The target is a lipocalin-like domain-containing protein from Cytophagales: MILRNKLPLALSVLMVACSAAATSPEEARDFLVAVPEWTISEVYVNDALSFKDGKEVANFGGVSFNRYMASVQFRPDGAFVGKYSDREAATILHWEVDQAQKAIIVTAADSSQAERSGWVIAPRSVEPESFEMTTETAAFDYPRVTRILLKFKKKE

The starting design is a 91-residue helical minibinder: MIEDIDDRIDRAKRLVIKLAERLEEYIENTELSDEEKDDLDEILDIAYALLAFLQVMRFDANDEGLEEIDEAYVKLRQYLKNVLDEIEEEQ

Here is the predicted structure of the unmutated complex.
């Protein structure tokens, strides 16, 4: 007997339609590489929202978070390509799967800078349409700041 | 003599930090209403967020990015200076 109950079927469809986060560093890598370009959508500093979807939380004389890593790409050869808004030039970093951390790390290509630009991508933050990367660093000599989180969405 | 871009950024950053520290000192040493304190604390929180964000972006910047970062520090400096000037006029 085929049961025609819209509520259970609709609920099942909604549960299946939810995006699933990556369950391994290798799956996260595959999601990141599969998207040709990611665009910045949110910035958090110590868990406080500072930028969302092209709008600043506060206007600081025209300083905009979205200009300083407006889009990123994960190339299969280990290049991480970050672009500034409206610029031809790109910043080239290195990314790789780090088995010890069970995460994807983004570091400076020059090893003398690696401590200062270490970004971490946890697999559980990586979905087909979005991901997060964070840095926590003692290199900041500022009161109040211990963590920066960037959220990216798949470019439409 | 043309100043090196890293020296320009370092100077602009130091001036922003000095202004943020002056605002911090003002909040600590002045009797403020809850609303006044919250407003100034929010300004400080966002200023320190921008300082931290610009420092991270500076590690990754090419030459064009460094010029944009310098401009951002200059704008942030002017914003904080305007806040402090307004406070000093009230006193």
């Amino acid at each position: 007997m085929i049961l025609r109950n819209k509520l259970p079927l609709a609920l099942s469809v909604l549960m299946v339609a939810c995006s699933a986060a990556a369950t391994s560093p290798e799956e996260a890598r595959d999601f990141l590489v599969a998207v040709p370009e990611w665009t910045i959508s949110e910035v958090y500093v110590n868990d406080a929202l500072s930028f969302k979807d092209g709008k600043e939380v506060a206007n600081f004389g025209g300083v905009s978070f979205n200009r300083y890593m407006a889009s990123v790409q994960f190339r299969p050869d280990g290049a991480f390509v970050g672009k500034y808004s409206d610029r031809e030039a790109a910043t080239i970093l290195h990314w790789e799967v780090d088995q010890a951390q069970k995460a994807i790390i983004v570091t400076a290509a020059d090893s003398s800078q690696a401590e200062r630009s270490g970004w971490v991508i946890a697999p559980r933050s990586v979905e087909p349409e979005s991901f997060e990367m964070t840095t926590e660093t003692a290199a900041f000599d500022y009161p109040r700041v211990t963590r920066i989180l960037l959220k990216f969405k798949k470019k439409e | 003599m043309i100043e090196d871009i890293d020296d320009r950024i370092d100077r602009a950053k130091r001036l922003v930090i000095k202004l943020a520290e002056r605002l911090e000192e003002y909040i600590e040493n002045t009797e403020l209403s809850d609303e006044e304190k919250d407003d100034l604390d929010e300004i400080l929180d966002i200023a320190y967020a921008l300082l931290a964000f610009l420092q991270v972006m500076r590690f990754d910047a090419n030459d064009e990015g460094l010029e944009e970062i310098d401009e951002a520090y200059v704008k942030l400096r002017q914003y904080l200076k305007n806040v402090l000037d307004e406070i000093e006029e009230e006193q």

The site spans several strands and loops of the target. It offers aromatic side chains such as Phe60, Phe65, Trp119 and Tyr142, along with the positive charges of Arg67 and Arg144. The binder meets it mainly with its second helix, with the first and third helping at the edges.

All structures here are models, and computation, not experiment, decides whether a mutation strengthens, weakens or maintains binding. Each mutant is built from, and compared with, the best design so far, called the template. Mutated residues always belong to the binder.

The first mutant, with tyrosine in place of Asp60 in the second helix, behaves in prediction as a compromised binder. The aspartate only grazes the target's Met69, Tyr84, Thr91 and Leu93. With tyrosine, no reliable pose emerges. A bulky ring may fit poorly among these residues, and the template stands.

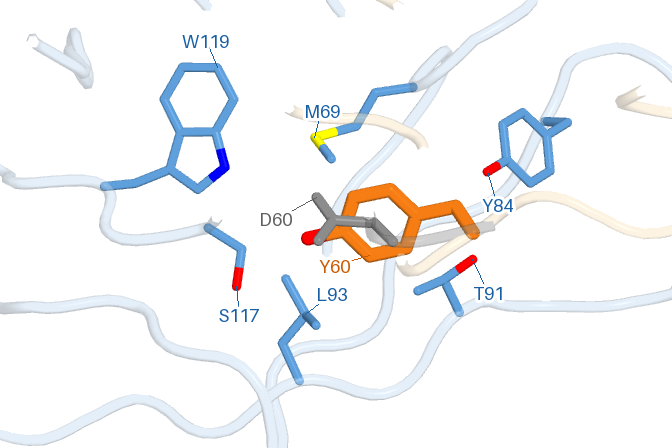
Tyrosine in place of Asp60, laid onto the template's pose near the target's Met69, Tyr84 and Trp119, with the old side chain gray, the new one orange and target residues blue. These views use one predicted model apiece and draw its polar contacts as dashes; the text counts only contacts that most of the models share.

Phenylalanine in place of Leu51, glycine in place of Ala52 and isoleucine in place of Leu76 together have a neutral predicted influence on binding. Positions 51 and 52, in the second helix, give up the target's Tyr142: the new ring lies against its Ala139 and Phe140, while the glycine just brushes Thr137. In the third helix, Ile76 reaches the target's Phe60. Gains and losses may cancel, and none of the three is kept.

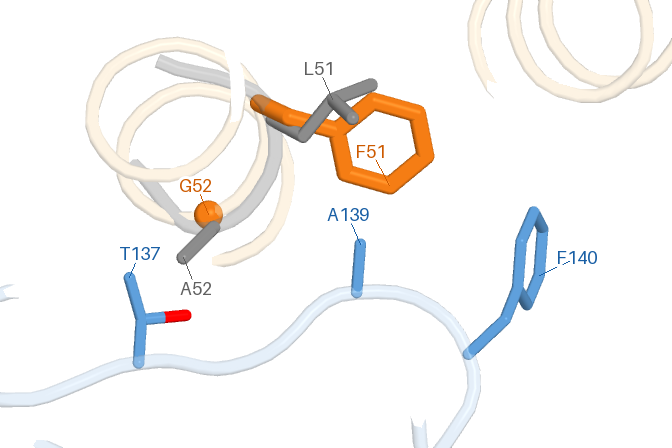
Phenylalanine in place of Leu51 and glycine in place of Ala52 near the target's Thr137, Ala139 and Phe140, with the old binder laid onto the new pose.

Leucine in place of Ile69 probably makes no difference to binding, by the computation. This third-helix isoleucine has no lasting contact with the target, so little effect is expected from its isomer, although the mutant's pose is uncertain. The template stays.

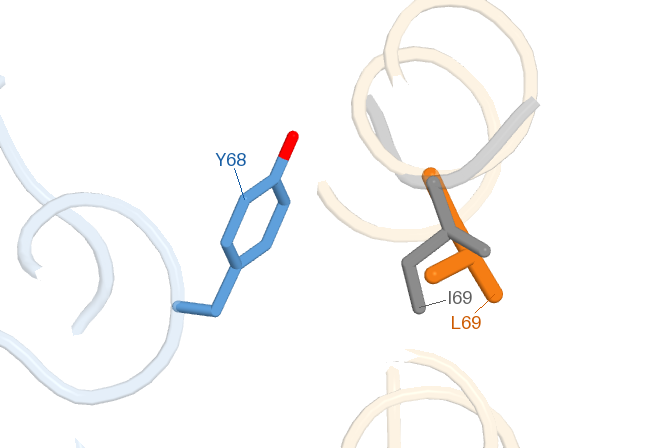
Leucine in place of Ile69, laid onto the template's pose near the target's Tyr68.

For glutamate in place of Tyr48, the predicted verdict is a neutral change. In the second helix, the tyrosine rests on the target's Tyr142, Pro143 and Arg144. Glutamate still touches Tyr142 and Arg144 and forms a salt bridge with the latter, but the pose shifts and the binder's Asp41 loses its own bridge to that arginine. One ion pair seems simply to replace another, and Tyr48 is retained.

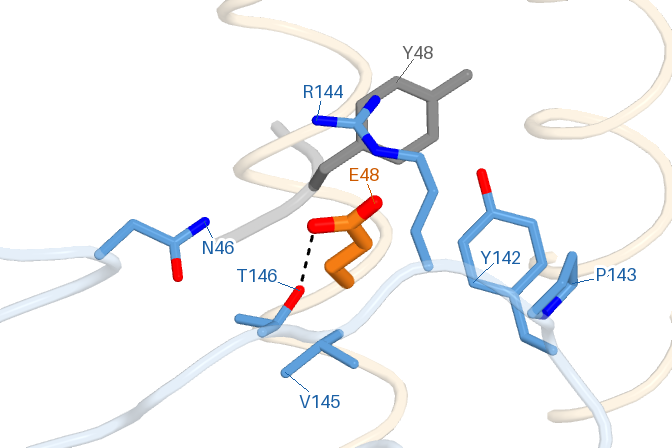
Glutamate in place of Tyr48, beside the target's Tyr142, Arg144 and Thr146.

Given tyrosine in place of Phe53, the binder is predicted to bind as before. The phenylalanine, midway along the second helix, contacts the target's Val43, Tyr68 and Leu150. In a shifted pose, tyrosine meets Phe65 and Ile148 and hydrogen-bonds to Tyr68, while the binder's Leu51 loses the target's Tyr142. The hydroxyl finds a partner for no net gain and is not adopted.

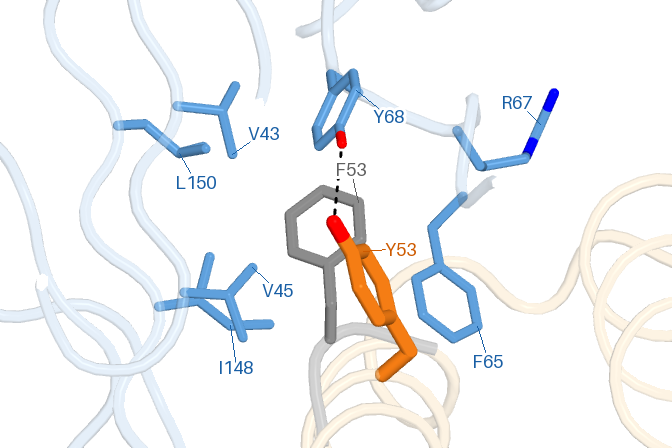
Tyrosine in place of Phe53, among the target's Phe65, Tyr68 and Ile148.

Tryptophan in place of Tyr48 may leave the binder as potent as the template, according to the models. The larger ring keeps the target's Tyr142 and Arg144 but not Pro143, and the bridge from the binder's Asp41 is again lost. Position 48 appears to tolerate very different side chains, and the template is unchanged.

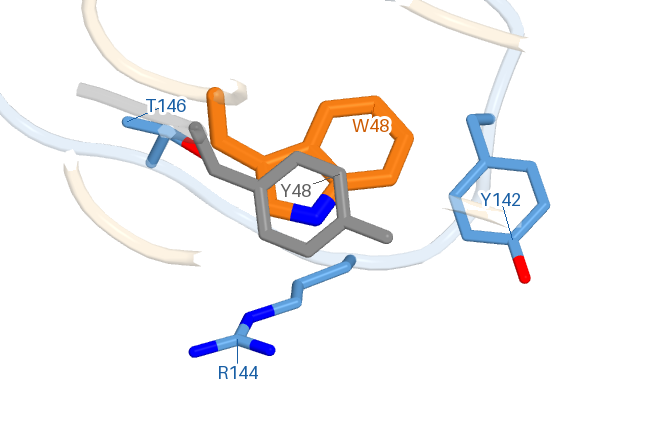
Tryptophan in place of Tyr48 near the target's Tyr142 and Arg144, with the old binder laid onto the new pose.

The mutant with glycine in place of Ile46, asparagine in place of Asp60 and arginine in place of Ala61 is computed to be about equivalent to the template. Glycine removes a second-helix side chain that lay on the target's Ala58 and Phe60, whereas the old residues at 60 and 61 had little or no contact to lose. The new pose is too uncertain to explain the result, and the set is dropped.

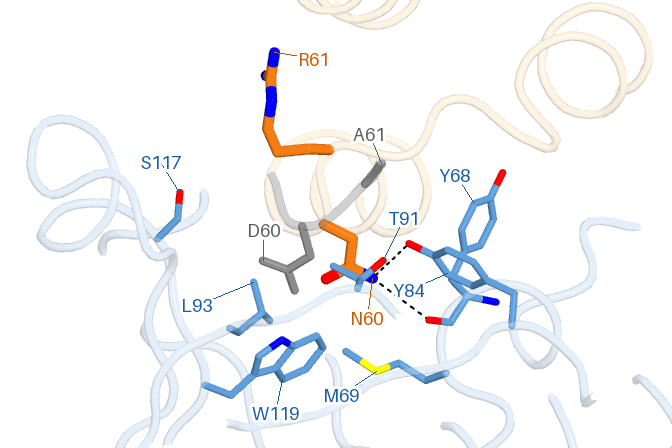
Asparagine in place of Asp60 and arginine in place of Ala61, near the target's Met69, Tyr84 and Trp119.

Glutamate in place of Ile17, arginine in place of Thr30 and glutamate in place of Asp60 together strongly favor predicted binding. In the first helix, position 17 loosens its hold on the target's Tyr142, and loop position 30 has no steady contact before or after. Glu60, one methylene longer than aspartate, now lies against the target's Met69 and Tyr84 and hydrogen-bonds to Tyr84 and Trp119. That reach is a plausible explanation, though this mutant cannot divide the credit. All three mutations enter the template.

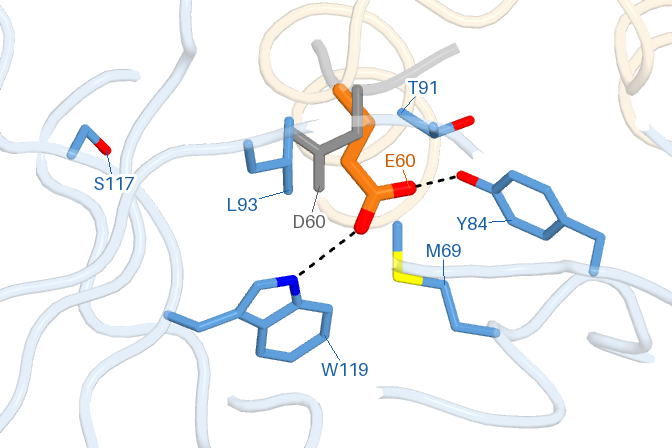
Glutamate in place of Asp60, among the target's Met69, Tyr84 and Trp119.

Histidine in place of Gln55, glutamine in place of Glu64 and isoleucine in place of Glu68 probably impair binding severely, the models suggest. Positions 55 and 68 still touch the target's Phe140 and Arg67, respectively, and loop position 64 is relieved of a like charge near its Glu88. However, two negative charges disappear, one of them beside Arg67, and the binder's Phe59 loses the target's Leu93 and Thr107. No single cause can be assigned, and the mutant is discarded.

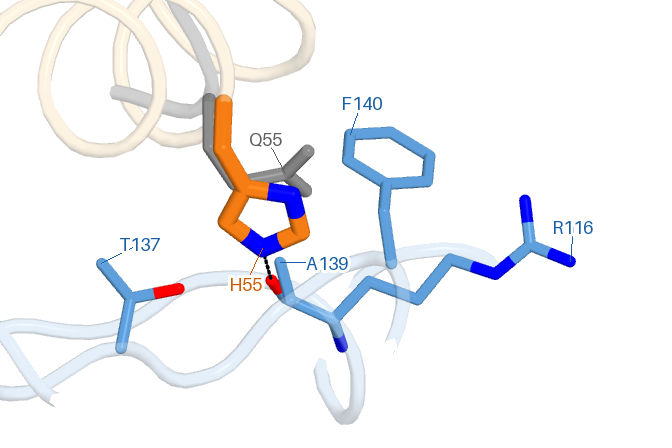
Histidine in place of Gln55, near the target's Ala139 and Phe140.

Phenylalanine in place of Lys13, glutamine in place of Asp45 and aspartate in place of Gly65 amount to a predicted setback. Asp65, in a binder loop, gains salt bridges to the target's Arg67 and Arg87, but also approaches its Asp86. Meanwhile the pose shifts, position 13 in the first helix leaves the target's Tyr142, and position 45 in the second forfeits its bridge to Arg144. The new ion pairs apparently do not cover the losses, so the template holds.

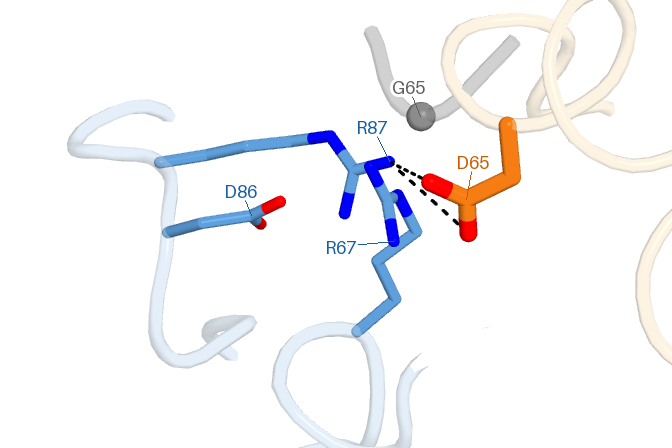
Aspartate in place of Gly65, beside the target's Arg67, Asp86 and Arg87.

With valine in place of Leu51, the binder is expected to bind less readily. Leucine reaches the target's Tyr142, but valine makes no steady contact, and the binder's Lys13 loses that ring too. Since phenylalanine was tolerated here in combination, the likely problem is that valine is too short. Leu51 remains.

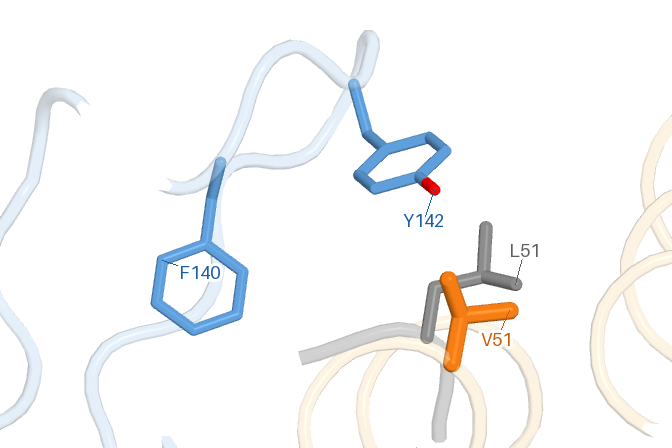
Valine in place of Leu51, near the target's Phe140 and Tyr142.

Asparagine in place of Glu60 may render the binder far less potent, by prediction. The contact with the target's Met69 and the hydrogen bonds to Tyr84 and Trp119 give way to a backbone hydrogen bond with Thr91. This single mutation shows how much the template depends on Glu60, which stays. Aspartate carries the same charge yet hardly made contact, so length seems essential to the fit.

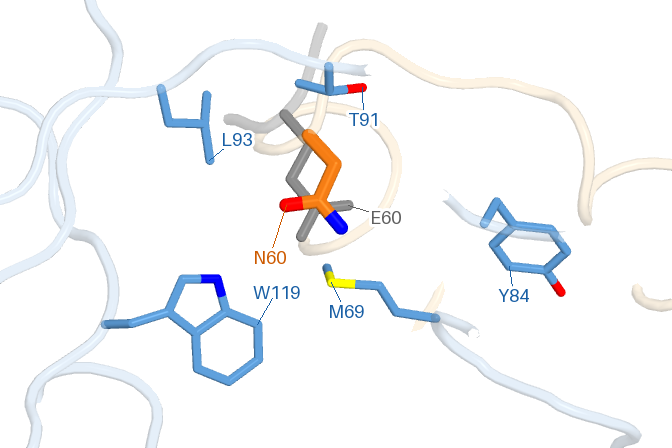
Asparagine in place of Glu60, among the target's Tyr84, Thr91 and Trp119.

The mutant with alanine in place of Phe53, leucine in place of Phe59 and tyrosine in place of Glu60 behaves as a badly compromised binder in the computation. It removes one ring from the target's Phe65, Tyr68 and Ile148 and another from its Leu93, Thr107, Ala108 and Gly118, and no dependable pose results. Losing Glu60 might suffice, so neither phenylalanine is shown to be necessary. The template is kept.

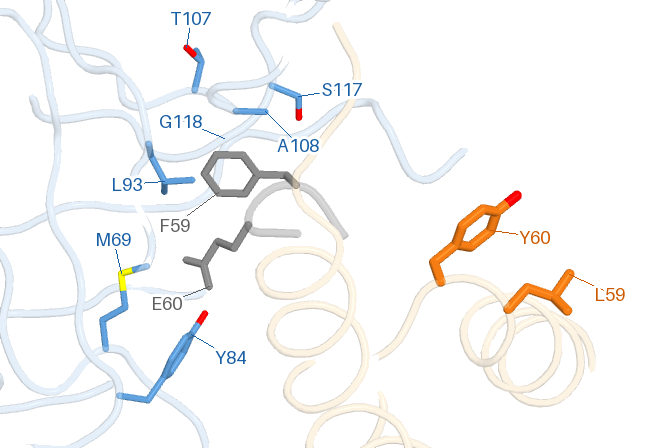
Leucine in place of Phe59 and tyrosine in place of Glu60, laid onto the template's pose near the target's Tyr84, Leu93 and Ala108.

Isoleucine in place of Phe59, late in the second helix, favors predicted binding. The ring's contacts with the target's Leu93, Thr107 and Ala108 go, while isoleucine keeps Gly118 and adds Thr135. The pose shifts, bringing the binder's Ala52 and Val56 against the target's Ile148 and giving its Tyr48 a backbone hydrogen bond with the target's Asn46. A more compact side chain may let the helix seat better. This mutant becomes the template.

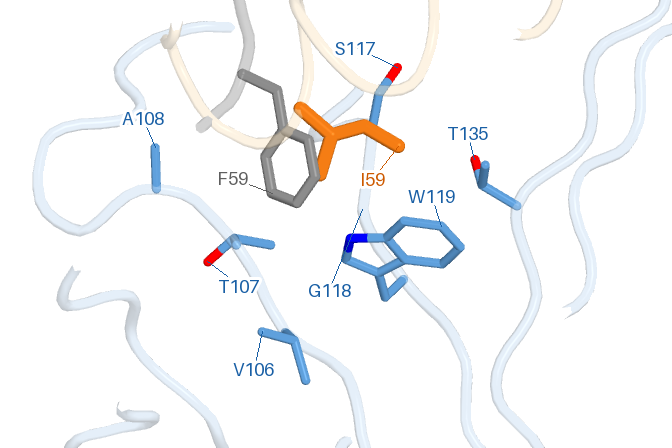
Isoleucine in place of Phe59, near the target's Gly118 and Thr135.

Tryptophan in place of Ala52 probably impairs binding greatly, the models indicate. The alanine's methyl group sits against the target's Thr146 and Ile148, and the mutant cannot be placed with confidence. Glycine was tolerated here in combination, so the likely obstacle is lack of room. Ala52 stays.

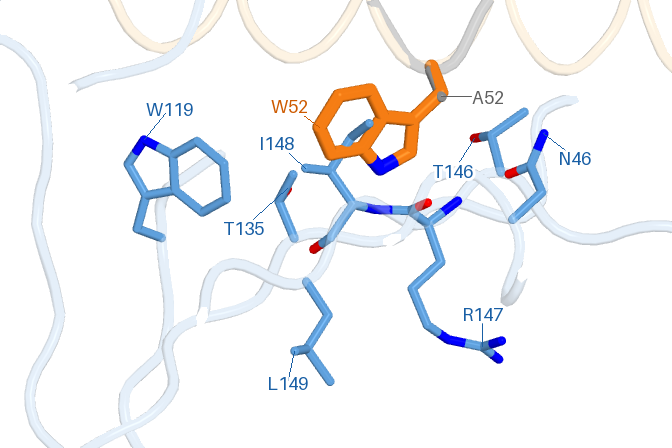
Tryptophan in place of Ala52, laid onto the template's pose near the target's Thr146 and Ile148.

Arginine in place of Ala61 is a predicted improvement. From the loop after the second helix, alanine only skims the target's Ala108, whereas arginine rests against it. The target's Asp110 is nearby and might welcome a positive charge, but no salt bridge appears. This mutation was earlier part of a neutral trio on a different template, so its value may depend on context. It is carried forward.

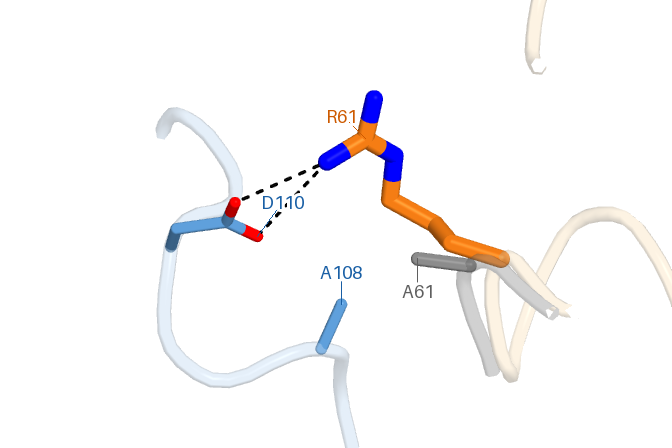
Arginine in place of Ala61, near the target's Ala108 and Asp110.

Carrying leucine in place of Ala47, the binder is predicted to bind less readily. Neither side chain at this second-helix position makes steady contact with the target, yet the binder's Glu17 and Tyr48 both lose the target's Tyr142. The effect looks indirect, perhaps a disturbance of how the binder's helices fit together. The mutation is not kept.

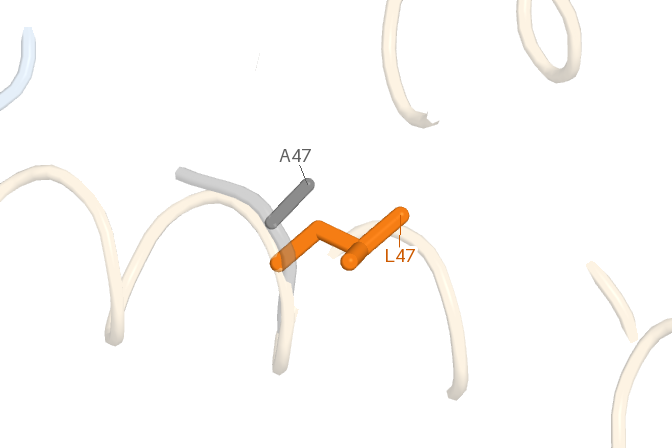
Leucine in place of Ala47, with no target residue close enough to be drawn.

The best design, predicted to bind far better than the start and with a confidently modelled interface, carries Glu17, Arg30, Ile59, Glu60 and Arg61: MIEDIDDRIDRAKRLVEKLAERLEEYIENRELSDEEKDDLDEILDIAYALLAFLQVMRIERNDEGLEEIDEAYVKLRQYLKNVLDEIEEEQ

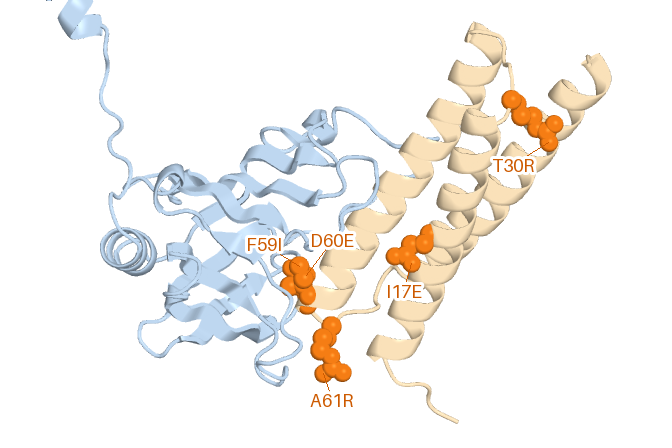
The final complex, with the target pale blue, the binder pale orange and the side chains that differ from the start as orange spheres.

For this target, the predictions favor a second helix that lies close along the site. The best-supported requirement is glutamate at binder position 60, long enough to hydrogen-bond to the target's Tyr84 and Trp119. Beside it they favor a compact hydrophobic isoleucine at 59 and arginine at 61. Position 52 should stay small, and 51 needs the reach of leucine to meet the target's Tyr142. An aromatic ring at 53, together with Ile46, Val56 and Met57, covers the hydrophobic surface around the target's Phe60, Phe65 and Ile148. The binder's Asp41 and Asp45 pair with the target's Arg144, and its Glu64 with Arg67, though none was tested alone. Position 48 is permissive.

The predictions disfavor tyrosine or asparagine instead of glutamate at 60, great bulk at 52, a short side chain at 51, and leucine at 47, even though that position makes no steady contact with the target.